# Nanobody substitutions against a BadM/Rrf2 family regulator

The target is a BadM/Rrf2 family transcriptional regulator from Thermoactinomycetaceae.

Target sequence: MNSDFSLAVHSLLLLAHHSEQMITSDVIAASACVHPVRARKILSLLCKNHYICSKEGAGGGFFLAKHATDIWLDELYQLISTGSLKPKCPKRNDDCLIGSNIEHVLEGIFSEAEKQVVKFLNGYNIADVLKLIKQEQN

Starting nanobody, numbered sequentially like the target: QVQLVESGGGLVQPGGSLRLSCVASGFTVSSYNMNWFRQAPGKEREFVAGVFIIGDSTYYADSVKGRFTVSRDDAKNTVYLQMNSLKPEDTGVYYCKRDPTRYEPELWGQGTQVTVSS

All structures and changes in binding described here come from computation, not measurement.

## I54W + R102Q

What happens when the nanobody's I54 in CDR2 becomes tryptophan and its R102 in CDR3 becomes glutamine?

The pair is predicted to be damaging. In the parent, the starting nanobody, I54 rests against target F120 and Y124, while R102 forms salt bridges with target D74 and E75 and hydrogen-bonds to Q78. The variant cannot be placed reliably on the target. Added bulk, lost charge or both could be responsible, and the parent is kept.

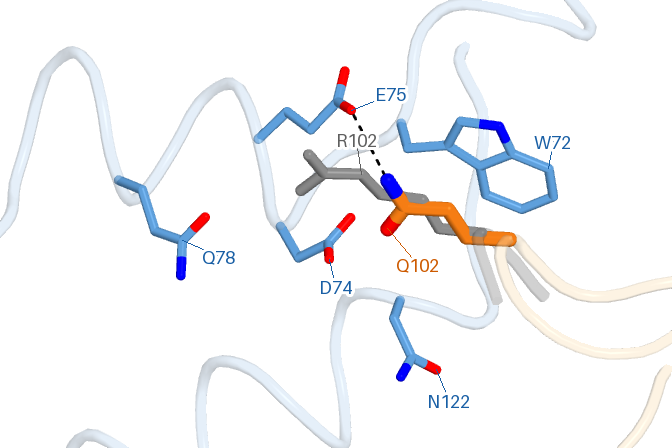
R102Q near target W72, D74, E75, Q78 and N122, with the old side chain gray, the new one orange and the target blue. In every panel, a dashed line is a polar contact in that particular model; the description keeps to bonds found in a majority of the models.

## R102L

Can leucine replace the CDR3 arginine, with nothing else changed?

The prediction is that this is damaging. Besides pairing with the target's acids, R102 lies against target W72 and makes a backbone hydrogen bond with N122. Leucine keeps a hydrocarbon surface but cannot form salt bridges, which may explain why no dependable binding mode emerges. Arginine stays.

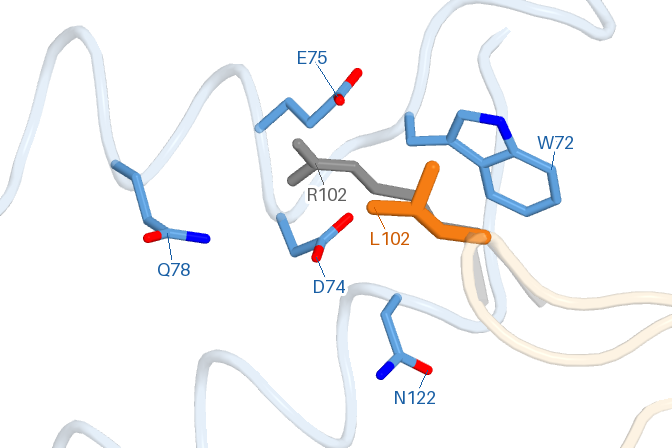
R102L beside target W72, D74, E75, Q78 and N122.

## Y59W

How does a larger aromatic residue fare at position 59 in CDR2?

Y59W is predicted to be tolerated, with no real change. Tryptophan leans on the target's helical K131 and Q135 just as tyrosine does, while nanobody N33 loses its packing against target Y124. The larger ring seems to fit without adding anything useful, so the parent is unchanged.

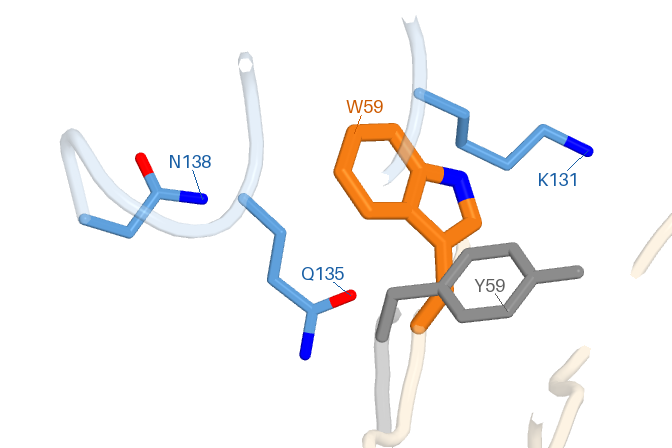
Y59W with target K131, Q135 and N138.

## N33H

What follows from exchanging asparagine for histidine in CDR1?

This substitution is predicted to be advantageous. N33 hydrogen-bonds to the backbone of target G123 and to Y124, and also packs against that tyrosine. H33 gives up the bond to Y124 but keeps the other interactions, and nanobody I53 now reaches Y124 too. Histidine may suit the site because it combines a hydrogen-bonding group with a compact, flat ring. This variant becomes the parent.

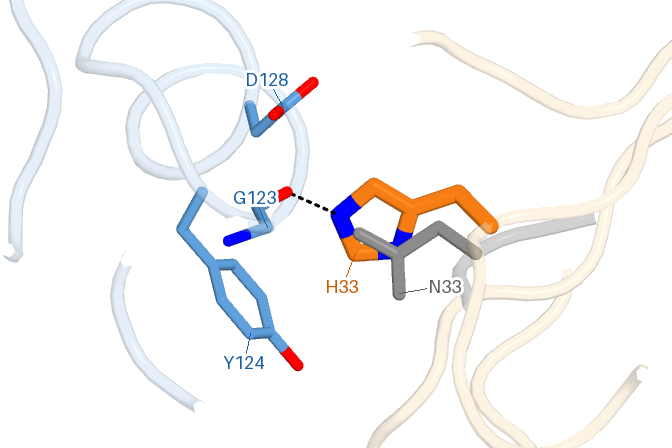
N33H with target G123, Y124 and D128.

## R102L with H33 present

How does leucine at position 102 fare in the new parent?

Here it is predicted to be severely damaging. The parent's R102 still bridges to target D74 and E75 and lies against W72, whereas the leucine variant has no trustworthy placement. The need for a positive charge beside these acids apparently persists, and R102 is retained.

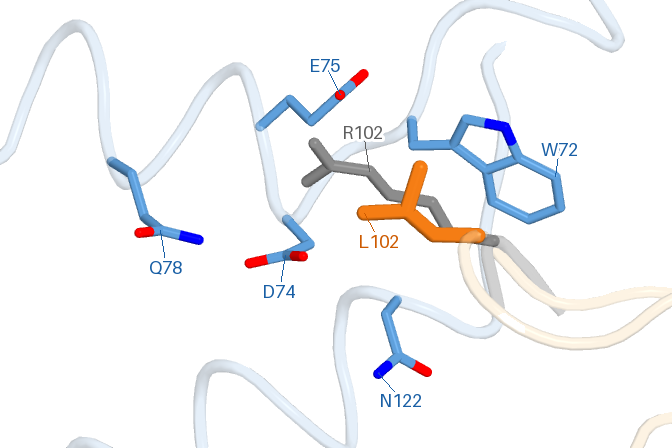
R102L among target W72, D74, E75, Q78 and N122.

## I53R

What does a long, charged side chain do at position 53 in CDR2?

Arginine is predicted to be tolerated, performing about as well as isoleucine. I53 packs against target F120 and Y124. R53 keeps the Y124 contact and replaces the packing on F120 with a hydrogen bond to its backbone. The exchange appears roughly even, suggesting that this position need not be hydrophobic. The parent stands.

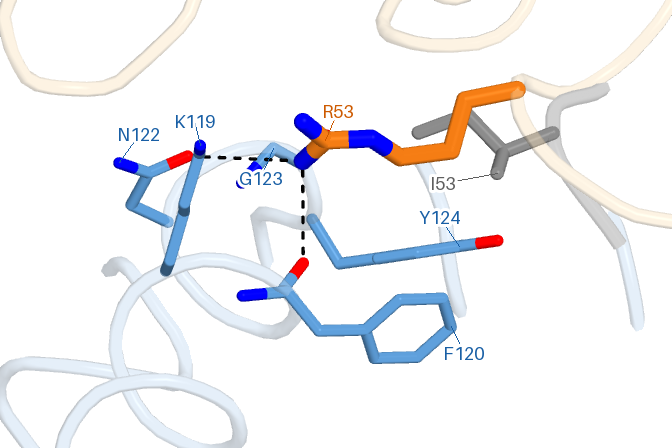
I53R with target K119, F120, N122, G123 and Y124.

## F52S + P100N

What is the effect of serine at position 52 in CDR2 together with asparagine at position 100 in CDR3?

Together they are predicted to be highly damaging. Nanobody F52 covers target D128, K131 and L132, while P100 only grazes W72. The variant yields no credible complex. Removing the broad phenyl ring is a plausible cause, but replacing proline could also loosen CDR3, and neither change is tested alone. Both are dropped.

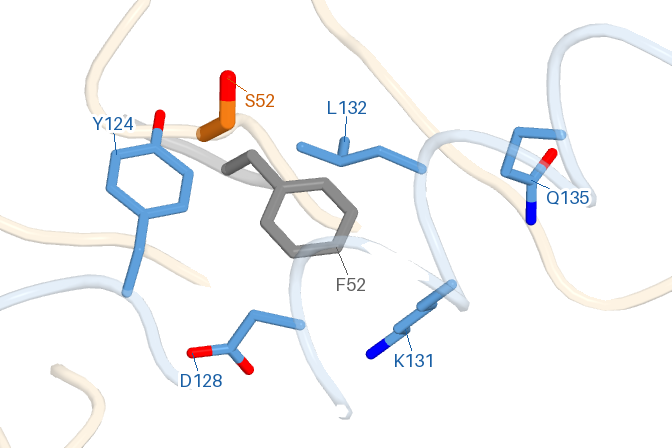
The F52S substitution with target Y124, D128, K131, L132 and Q135.

## R102V

How does a short, branched residue behave at position 102?

Valine is predicted to be very damaging. It has neither the reach nor the charge that lets arginine pair with target D74 and E75, and the variant's position on the target is uncertain. Every replacement tried here is uncharged and accompanies a poorer result, consistent with the salt bridges anchoring CDR3. Arginine remains.

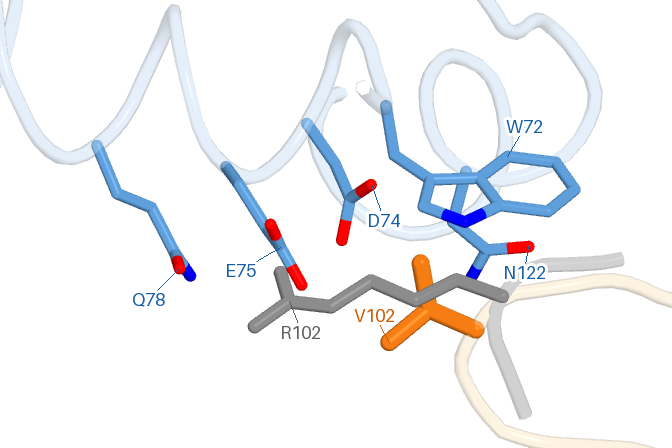
R102V near target W72, D74, E75, Q78 and N122.

## H33F

Can phenylalanine stand in for the CDR1 histidine?

The swap is predicted to be strongly damaging. H33 both packs against target Y124 and hydrogen-bonds to the G123 backbone. Phenylalanine offers a somewhat larger ring with no hydrogen-bonding group, and no reliable arrangement is found for it. Aromatic character alone seems insufficient, so H33 is kept.

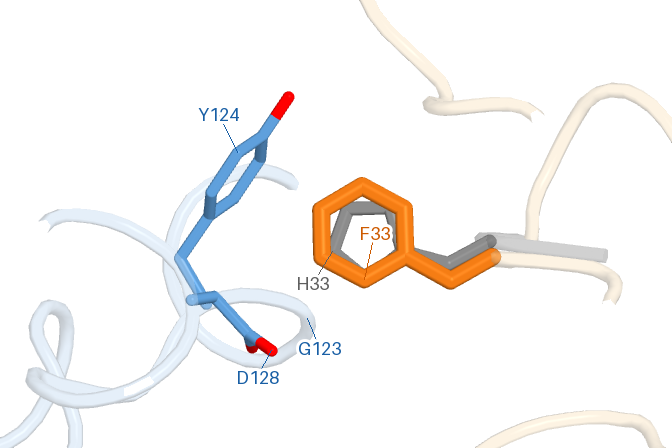
H33F beside target G123, Y124 and D128.

## S57G

What happens if position 57 in CDR2 loses its side chain?

Glycine is predicted to be tolerated, making little difference. S57 only brushes target L132 and Q135, and G57 makes no lasting contact. The serine probably contributes little at this edge of the interface. With no gain, the parent is retained.

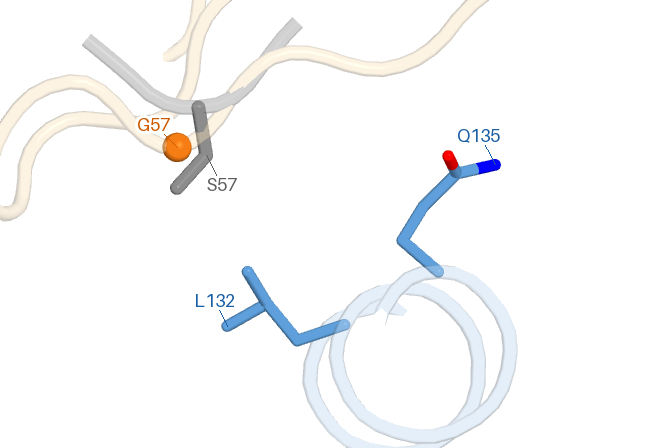
S57G with target L132 and Q135.

## H33D

How does an acidic residue fare at position 33?

H33D is predicted to be severely damaging, and the variant has no convincing binding mode. Aspartate resembles the original asparagine in size, but when charged it cannot donate a hydrogen bond to the backbone carbonyl of target G123. It also lacks histidine's ring for Y124 and may be repelled by the target's nearby D128. Histidine stays.

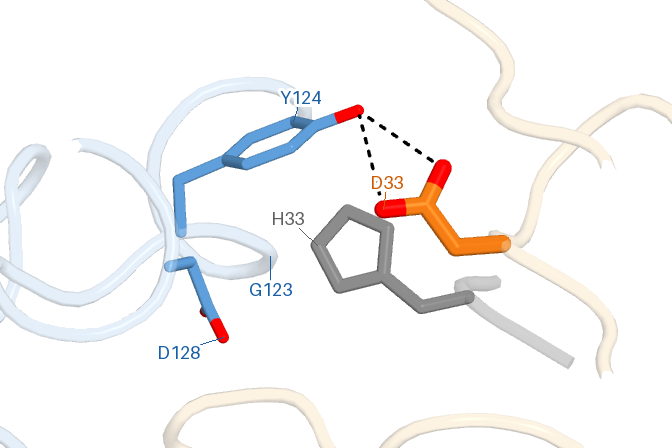
H33D near target G123, Y124 and D128.

## H33R

And what does a basic residue do at the same position?

Arginine is also predicted to be highly damaging, with the nanobody's placement left unresolved. It can donate hydrogen bonds, but may be too long for the space histidine occupies against target G123 and Y124. The results at this position suggest a need for a compact, neutral donor. The parent keeps H33.

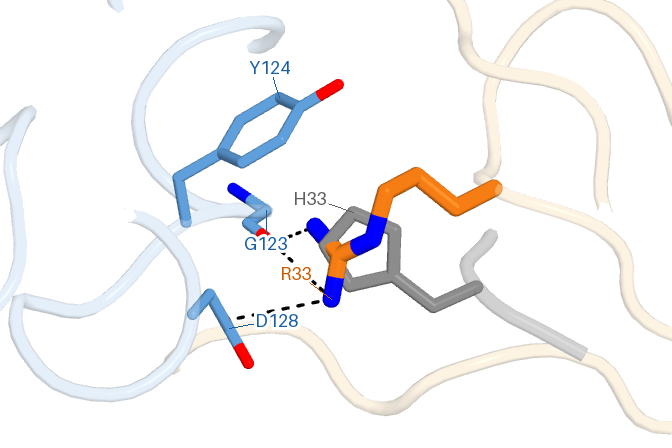
H33R with target G123, Y124 and D128.

## I53T

What comes of replacing the isoleucine at position 53 with threonine?

The prediction is that I53T is advantageous. Isoleucine's packing against target F120 and Y124 gives way to a hydrogen bond from T53 to Y124. Threonine keeps the branched shape and adds a hydroxyl group. Since arginine also makes a hydrogen bond here without any gain, the benefit may depend on a short side chain bonding to this particular partner. The variant becomes the parent.

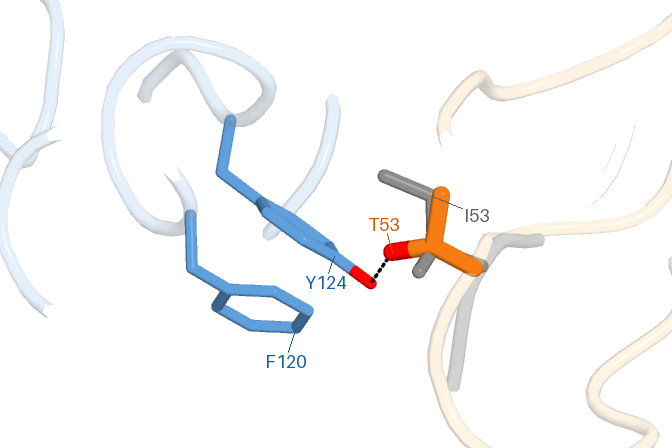
I53T beside target F120 and Y124.

## T58D + Y59T

What do aspartate and threonine do at these neighboring CDR2 positions?

The combination is predicted to be advantageous. D58, like T58, scarcely reaches target Q135, and T59 keeps the tyrosine's contacts with K131 and Q135. Elsewhere, nanobody T53 gains a backbone hydrogen bond to target Y124, while I54 stops packing against it. CDR2 may settle a little differently, but the contacts do not clearly explain the gain, and neither substitution can be credited alone. Both enter the parent.

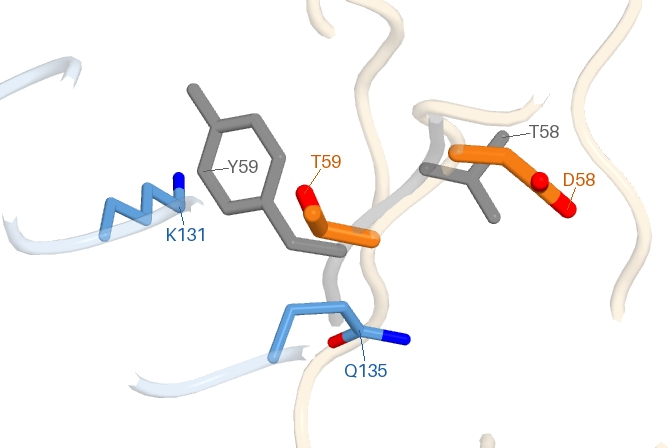
T58D + Y59T with target K131 and Q135.

## Y103L

Can leucine take the place of the tyrosine at position 103 in CDR3?

Y103L is predicted to be tolerated, with essentially no net change. Y103 rests against target N122, which leucine hardly reaches. Next door, nanobody R102 gains packing against target D74 and loses its salt bridge with E75. These shifts may offset each other, and the parent keeps Y103.

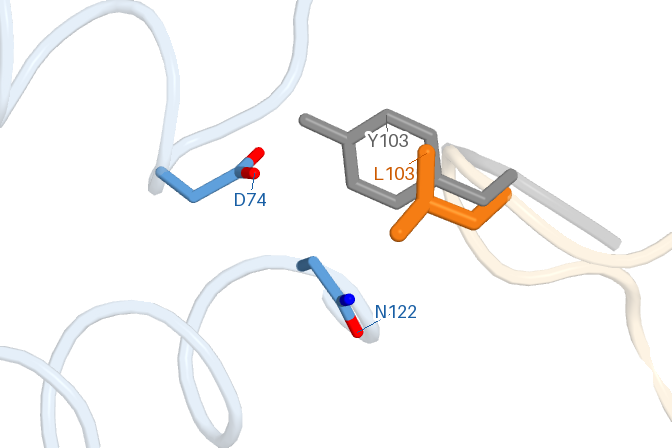
Y103L with target D74 and N122.

## The resulting design

The best design carries N33H + I53T + T58D + Y59T. It is predicted to bind far better than the starting nanobody, and its interface is modelled with confidence.

Final sequence: QVQLVESGGGLVQPGGSLRLSCVASGFTVSSYHMNWFRQAPGKEREFVAGVFTIGDSDTYADSVKGRFTVSRDDAKNTVYLQMNSLKPEDTGVYYCKRDPTRYEPELWGQGTQVTVSS

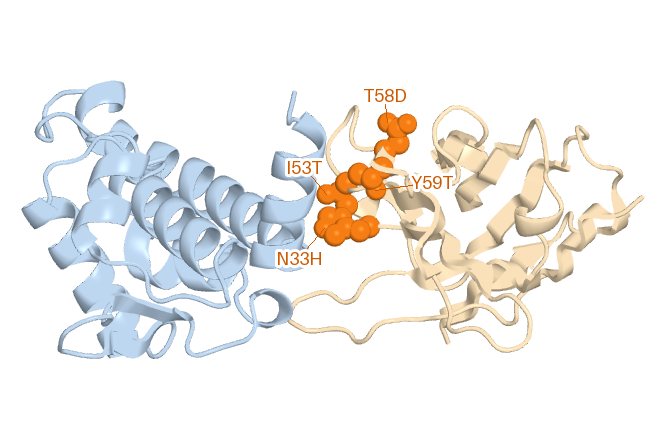
The whole final complex, with the target pale blue, the nanobody pale orange and the side chains that differ from the start as orange spheres.

## What this target wants

The predictions favor a long, positive side chain at nanobody position 102, where arginine pairs with target D74 and E75, hydrogen-bonds to Q78 and lies against W72. Leucine and valine are best avoided there.

Around target G123 and Y124, they favor compact hydrogen-bonding residues. Histidine does best at nanobody position 33, where phenylalanine, aspartate and arginine are all strongly disfavored, and threonine does best at position 53.

Nanobody F52 and I54 supply hydrophobic cover, with F52 against target Y124, D128, K131 and L132, and I54 against F120 and L132. Keeping both is prudent, although each is changed only as part of a pair.

The nanobody's other tested positions appear more permissive. Position 57 can lose its side chain, position 103 accepts leucine, and position 59 needs no aromatic ring to contact target K131 and Q135. There, the predictions favor T59 accompanied by D58.